# Side-chain changes in a minibinder against an Ilumatobacter oxidoreductase

The target is a nitroreductase family deazaflavin-dependent oxidoreductase from Ilumatobacter sp.

Target sequence: MPLPRVVARFNRRYTNRFIEPIVRRSAGFASVHHVGRRSGSEFRTPVNVFDLDGDLIVALTYGASADWVQNVLAGGAHVVRRGATMEIVDVAVVGRETAWPALPWFVRGALRVLRVREFARLRTAPGTAATTGP

Starting binder: SEEERRRKFERLKRIFEELERELERIGAPRWFRRRLRRRARRFLEGLREPYDLDPFYVIILYGEFADALEYARGDPEAKRRIRRLFREFEEAL

Predicted structure:
Amino acid sequence: MPLPRVVARFNRRYTNRFIEPIVRRSAGFASVHHVGRRSGSEFRTPVNVFDLDGDLIVALTYGASADWVQNVLAGGAHVVRRGATMEIVDVAVVGRETAWPALPWFVRGALRVLRVREFARLRTAPGTAATTGP
Amino acid sequence: SEEERRRKFERLKRIFEELERELERIGAPRWFRRRLRRRARRFLEGLREPYDLDPFYVIILYGEFADALEYARGDPEAKRRIRRLFREFEEAL
């Protein structure tokens, strides 16, 4: 069953209407869909994502040893962001030096208080069902 | 400790109440004020648990303060008051 096109148009129109804070709700939430290494079951983990040179940056608030991170490293994971599915084709754990420039000032402040030092850098590609755009 | 958690809770609650009043005074949208109230409540409820701060909500609330500052654009007094509340929020964490 195809995803509702109405939802996509509605979100685009609202985004144009609400040219609000520069930070944008683009610090926005996404869902990492990953497969359990032993069980084969699918899991969904909400994350905050940020853009860096075409890649996605995700703060590892519980460290790189967290189950979802290990499942993503094992492969077969994808990200759902604003209804679009993007396959994860590469992942690396990076430090603040790499990730910090991608983060808004308020995120940096929060992560300092939380003592977060590690990030997942996700290289993505459109899902197989996605139409190639311009 | 439990006493430290209760003091933190009361201080943070007052900070969010004052922020909401300031946003109402400057005419921030009702949907934003309701979102802030809900997110602040969820964060505060977590403080009553024996666990540490929820990192997800800390990040969310930093974003709420950033948005509040944007709604105060063009109002230097409101901006100063919101910045003070943000500093107090950070100190209470």
């Amino acid at each position: 069953m195809p995803l509702p096109r109405v939802v996509a148009r509605f979100n685009r129109r609202y985004t144009n209407r609400f040219i609000e804070p520069i930070v944008r709700r683009s610090a926005g939430f996404a869902s990492v869909h990953h497969v359990g290494r032993r069980s084969g079951s699918e899991f969904r983990t909400p994350v905050n994502v940020f853009d860096l040179d075409g890649d996605l940056i995700v703060a590892l608030t519980y460290g790189a040893s967290a189950d979802w991170v290990q499942n993503v490293l094992a492969g077969g994971a994808h990200v759902v962001r604003r209804g679009a599915t993007m396959e994860i084709v590469d992942v690396a754990v990076v430090g603040r030096e790499t990730a910090w420039p991608a983060l808004p000032w308020f995120v940096r402040g929060a992560l300092r208080v939380l003592r977060v030092r590690e990030f997942a850098r996700l290289r993505t590609a459109p899902g197989t069902a996605a139409t190639t755009g311009p | 400790s439990e006493e430290e958690r209760r003091r933190k809770f009361e201080r943070l609650k007052r900070i969010f109440e004052e922020l909401e009043r300031e946003l109402e005074r400057i005419g921030a949208p009702r949907w934003f004020r309701r979102r802030l109230r809900r997110r602040a409540r969820r964060f505060l409820e977590g403080l009553r648990e024996p666990y540490d701060l929820d990192p997800f909500y800390v990040i969310i609330l930093y974003g709420e303060f950033a948005d509040a500052l944007e709604y105060a654009r063009g109002d230097p007094e409101a901006k100063r008051r919101i910045r003070r509340l943000f500093r107090e929020f950070e100190e209470a964490l």

All structures and outcomes here are computed predictions, with no experimental measurement behind them.

## 1. Binder positions 39, 69, 70 and 71

p.Arg39Gln + p.Leu69Asp + p.Glu70Lys + p.Tyr71Asn on the target: probable severe impairment. The variant cannot be placed reliably. Of the original residues, only Leu69 on helix 3 holds a steady contact, with target Trp105. A charge may suit that ring poorly, but the other changes could contribute. The starting binder remains the working design.

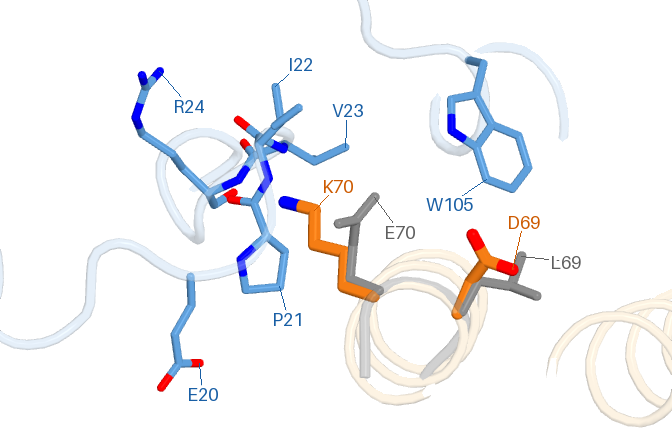
p.Leu69Asp + p.Glu70Lys overlaid on the earlier pose, with old side chains gray, new ones orange and target residues, including Ile22 and Trp105, blue. The close-ups each come from a single predicted structure, whose polar contacts are dashed; the discussion ignores those that don't recur across predictions.

## 2. Binder positions 56 and 66

p.Phe56His + p.Ala66Val is likely, relative to the working design, detrimental to binding. On helix 3, Phe56 packs against target Phe29, which histidine only grazes. Val66 keeps alanine's contacts with target Trp105 and Phe106, but the binder shifts and its Leu69 leaves Trp105. Either change could be responsible; neither is kept.

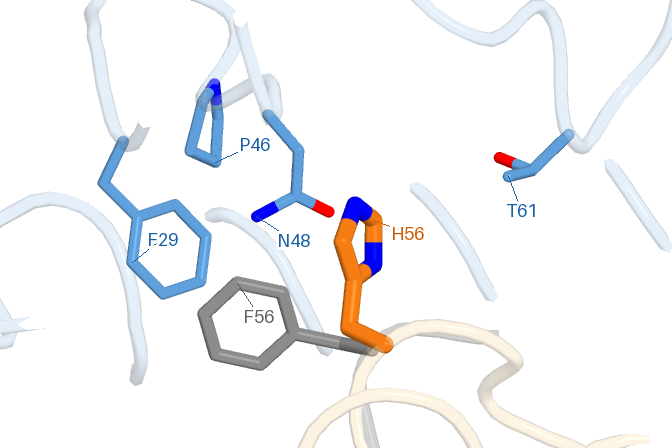
p.Phe56His in the new pose, with target Phe29, Pro46, Asn48 and Thr61.

## 3. Binder positions 67 and 69

With p.Asp67Ile + p.Leu69Ile, predicted affinity holds. Position 67 has no steady contact either way. The pose shifts and Ile69 lacks leucine's contact with target Trp105, suggesting that this contact is dispensable. The working design stays.

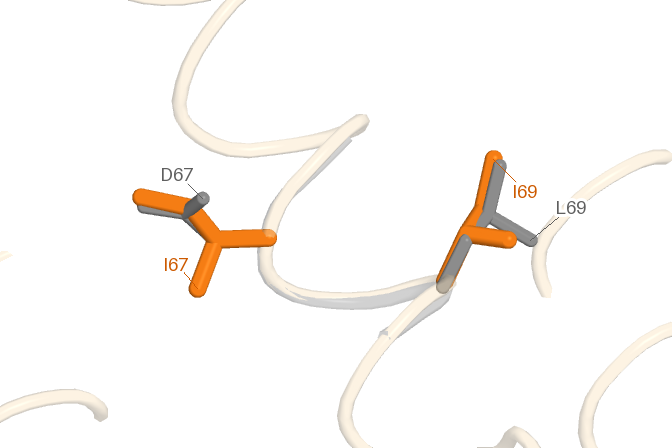
p.Asp67Ile + p.Leu69Ile in the new pose, with no target residue near enough to draw.

## 4. Binder positions 69 and 73

p.Leu69His + p.Arg73Phe on the target: probable severe impairment. No dependable pose emerges, and both are dropped. Arg73, in a loop, has no steady contact to lose. Alongside steps 1 and 3, this hints that position 69 prefers a nonpolar residue, though no step changes it alone.

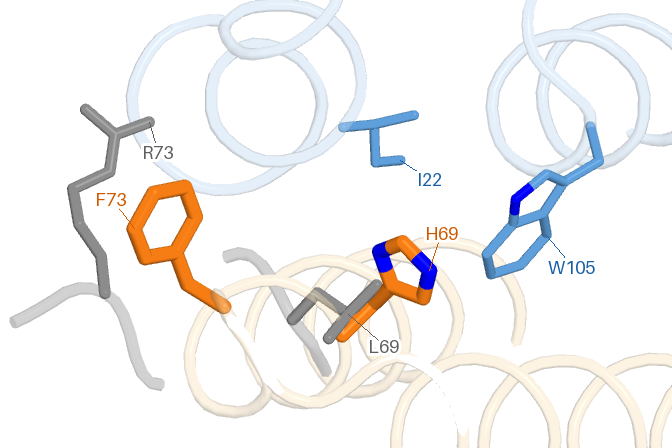
p.Leu69His + p.Arg73Phe, with target Ile22 and Trp105.

## 5. Binder positions 50 and 67

p.Pro50Phe + p.Asp67Glu is likely beneficial for binding, and both enter the working design. At the end of helix 2, Pro50 has no steady partner, whereas phenylalanine reaches target Asn11 and Tyr14. The pose shifts, bringing binder Arg42 onto target Phe18, and binder Phe56 onto target Thr15 and Pro46. Position 67 stays out of steady contact, so the new aromatic packing is the likelier, though unproven, cause.

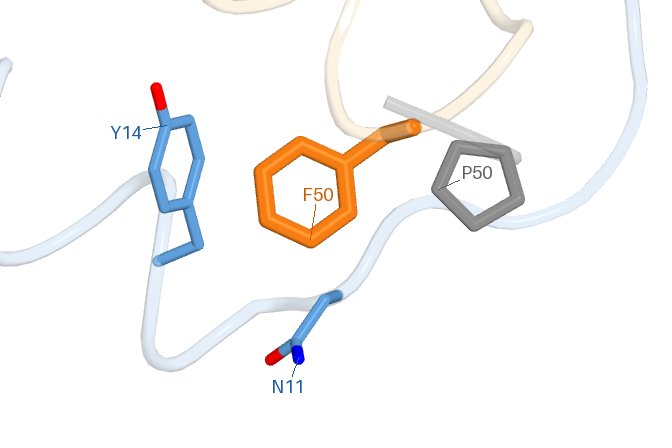
p.Pro50Phe in the new pose, with target Asn11 and Tyr14.

## 6. Binder positions 53 and 59

As a result of p.Leu53Tyr + p.Ile59Thr, predicted affinity decreases. Loop position 53 makes no steady contact in either form. Ile59 on helix 3 rests against target Asn48, Ala110, Leu111 and Leu114, a mostly nonpolar patch that the smaller, polar threonine only brushes. That loss plausibly outweighs new contacts with target Tyr14 elsewhere. Both are discarded.

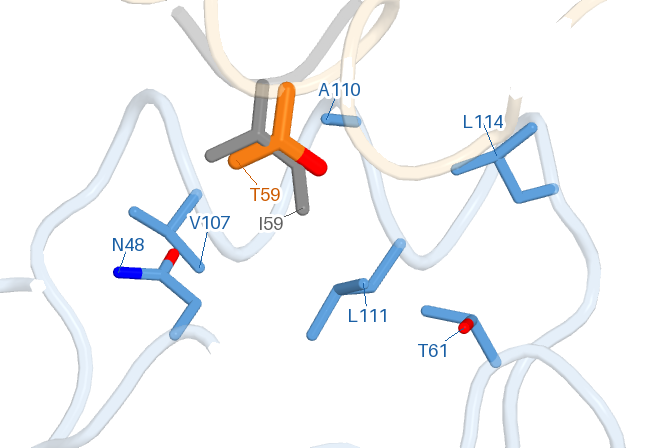
p.Ile59Thr, with target Asn48, Ala110, Leu111 and Leu114.

## 7. Binder positions 54 and 56

p.Asp54Leu + p.Phe56Trp on the target: probable severe impairment. Loop residue Asp54 lies against target Thr15, and Phe56 against target Thr15, Ile19, Phe29, Pro46 and Val47. The variant has no reliable pose and is dropped. Tryptophan may overcrowd the site, or the aspartate may be needed to cap the start of helix 3.

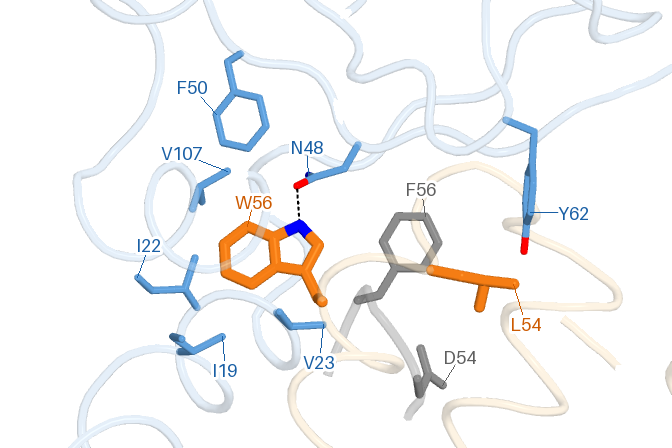
p.Phe56Trp + p.Asp54Leu, with target residues including Ile19, Val23 and Asn48.

## 8. Binder position 57

p.Tyr57Trp is likely neutral for binding and is not adopted. On helix 3, the larger ring retains target Ile19 and Ile22 and adds Phe18. Binder Arg39 gains target Ile22, but binder Phe56 and Ile59 lose target Thr15 and Ala110, respectively. Gains and losses appear to cancel.

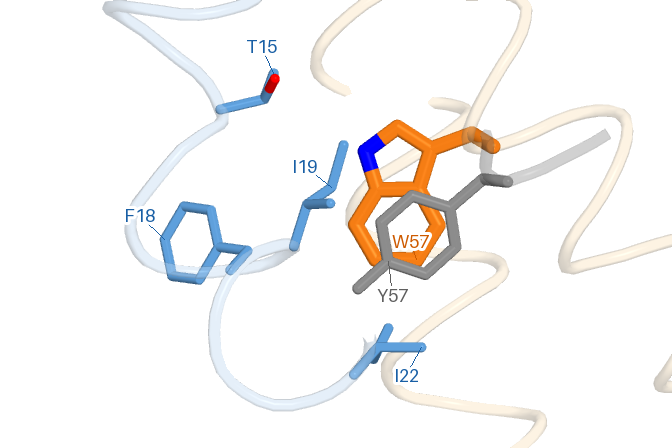
p.Tyr57Trp, with target Thr15, Phe18, Ile19 and Ile22.

## 9. Binder positions 50 and 90

With p.Phe50Leu + p.Glu90Ile, predicted affinity decreases sharply. The variant cannot be positioned with confidence and is set aside. Glu90 on helix 4 has no steady contact, so suspicion falls on losing the flat ring that meets target Asn11 and Tyr14, although the two changes are not separated.

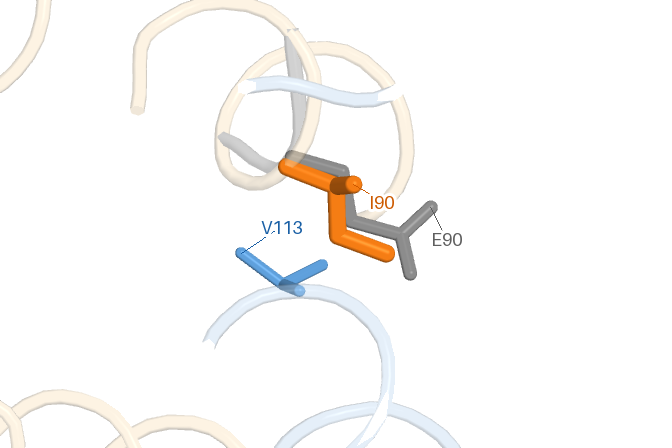
p.Glu90Ile overlaid on the earlier pose, with target Val113.

## 10. Binder positions 39, 42, 51 and 57

p.Arg39His + p.Arg42Pro + p.Tyr51Gly + p.Tyr57Met on the target: probable improvement. On helix 2, His39 packs against target Ile22, which arginine only skims. Pro42 trades arginine's packing on target Phe18 for a backbone hydrogen bond to target Tyr14. Gly51 gives up a marginal loop contact with target Val7, while flexible, nonpolar Met57 retains target Ile19 and Ile22. Smaller side chains may let the binder settle closer, but no single change can be credited. All four are carried forward.

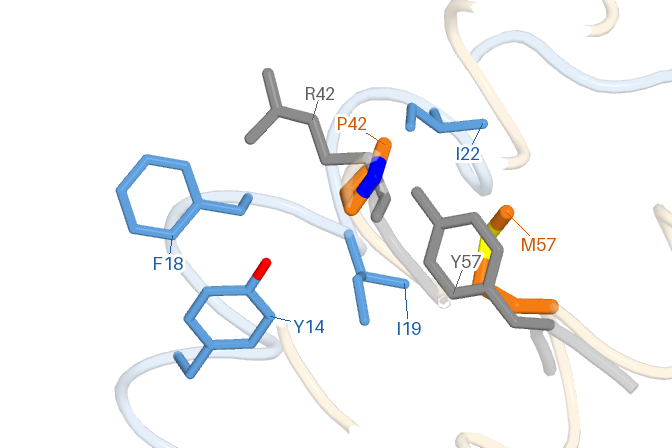
p.Tyr57Met + p.Arg42Pro, with target Tyr14, Phe18, Ile19 and Ile22.

## 11. Binder positions 42 and 62

p.Pro42Glu + p.Tyr62Asn is likely very detrimental to binding, and is rejected. Glu42 meets target Phe18 but lacks the hydrogen bond to Tyr14. On helix 3, binder Tyr62 covers target Phe106, Gly109 and Ala110; asparagine hydrogen-bonds to the Phe106 backbone but loses Gly109. The pose shifts, and binder His39 leaves target Ile22. The new bond apparently cannot repay these losses.

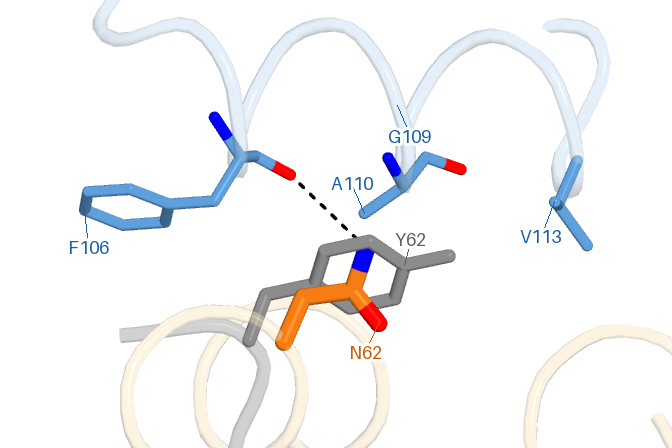
p.Tyr62Asn, with target Phe106, Gly109, Ala110 and Val113.

## 12. Binder positions 52 and 63

As a result of p.Asp52Ile + p.Gly63Asp, predicted affinity decreases. Ile52 in the loop packs against target Val7 and Tyr14, where aspartate only grazes Ala8 and Asn11. On helix 3, Asp63 presses against target Phe106, which glycine scarcely reaches. Placing a charge against that ring may be costly, and binder Ile60 also loses target Val23. Neither change is kept.

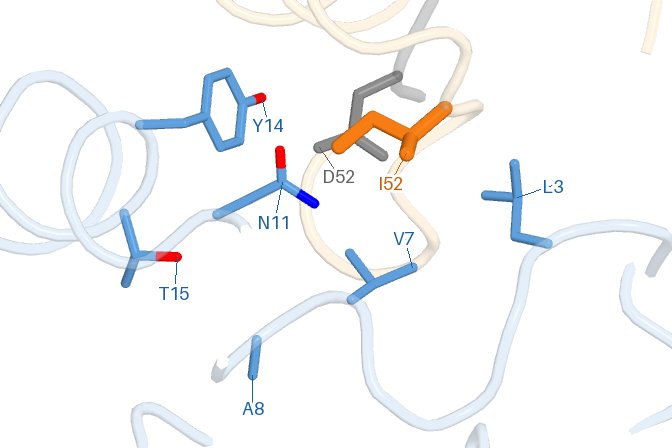
p.Asp52Ile, with target residues including Val7, Ala8, Asn11 and Tyr14.

## 13. Binder position 60

p.Ile60Gln on the target: probable severe impairment. Ile60 on helix 3 contacts target Val23, Ser26 and Phe29; glutamine keeps only Phe29, and binder Ile59 loses target Ala110. Because this change comes alone, it is good evidence that the site favors a nonpolar side chain over an amide. Isoleucine stays.

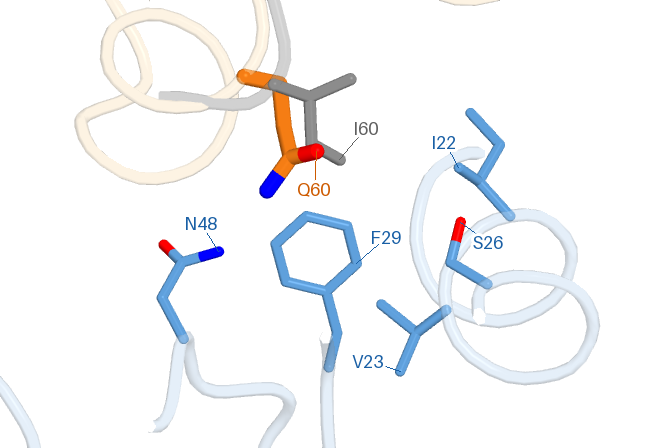
p.Ile60Gln, with target residues including Val23, Ser26 and Phe29.

## 14. Binder positions 50 and 86

p.Phe50Arg + p.Phe86Ala is likely very detrimental to binding. No trustworthy pose remains, and both are dropped. Two binder rings vanish together: Phe50 from target Asn11 and Tyr14, and Phe86, on helix 4, from target Trp105. The result echoes step 9, but either loss could explain it.

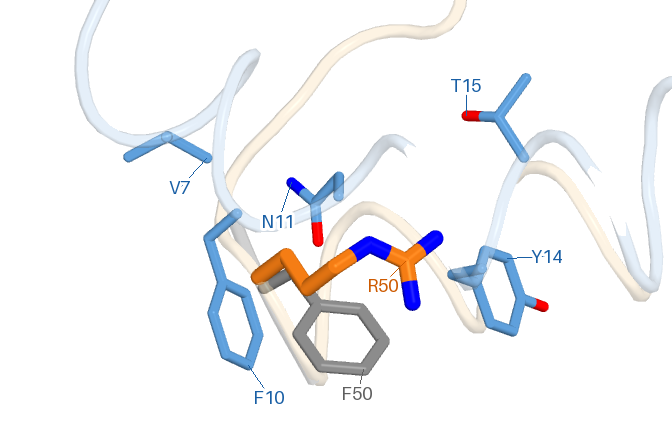
p.Phe50Arg overlaid on the earlier pose, with target residues including Asn11 and Tyr14.

## 15. Binder positions 53, 56, 62 and 71

With p.Leu53Pro + p.Phe56Asn + p.Tyr62Phe + p.Tyr71Leu, predicted affinity holds. Positions 53 and 71 remain without steady contacts. Of phenylalanine's partners, target Val23, Phe29, Pro46 and Thr61, Asn56 retains only Phe29. Phe62 keeps tyrosine's contacts and adds target Val113, suggesting that the ring matters more than the hydroxyl. The working design is unchanged.

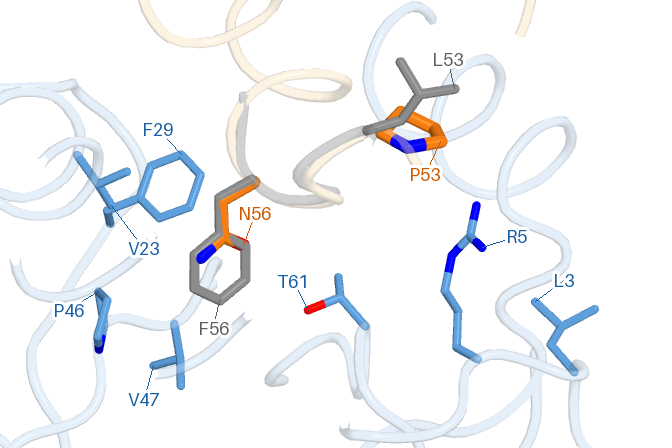
p.Phe56Asn + p.Leu53Pro, with target residues including Val23, Phe29, Pro46 and Thr61.

## 16. Binder position 56

p.Phe56Asn on the target: probable improvement, and it is kept. Asparagine retains target Val23 and Phe29 while giving up Pro46 and Thr61, so the contacts do not explain the gain. The other three changes in step 15 apparently offset it together.

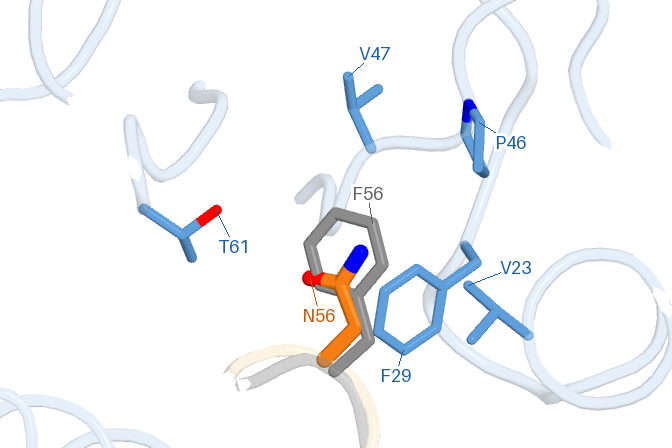
p.Phe56Asn, with target Val23, Phe29, Pro46, Val47 and Thr61.

## What this target favors

The best design carries p.Arg39His + p.Arg42Pro + p.Pro50Phe + p.Tyr51Gly + p.Phe56Asn + p.Tyr57Met + p.Asp67Glu. It has a confidently modelled interface and is predicted to bind far better than the starting binder.

Final binder: SEEERRRKFERLKRIFEELERELERIGAPRWFRRRLRRHARPFLEGLREFGDLDPNMVIILYGEFAEALEYARGDPEAKRRIRRLFREFEEAL

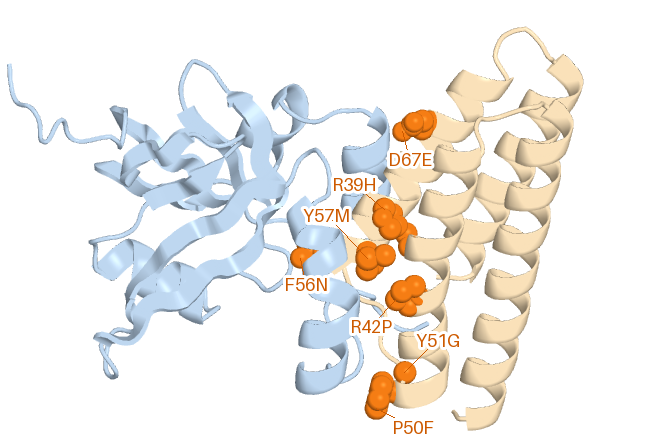
The final complex, with the target pale blue, the binder pale orange and side chains that differ from the start as orange spheres.

The predictions favor a largely nonpolar face on binder helix 3: Ile60 against target Val23 and Phe29, Ile59 against target Ala110, Leu111 and Leu114, a ring at 62 over target Phe106 and Gly109, and methionine or an aromatic at 57 against target Ile19 and Ile22. Position 56 does better with compact asparagine than with phenylalanine.

On helix 2, they favor Phe50 against target Asn11 and Tyr14, with His39 on target Ile22 and backbone hydrogen bonds from Pro42 and Gly46 to Tyr14. Binder Ala66 and Phe86 cover target Trp105.

They argue most clearly against glutamine at binder position 60. With less certainty, since these changes come in groups, they also disfavor polar replacements at 59, 62 and 69, a charge at 63, tryptophan at 56 and loss of the ring at 50 or 86.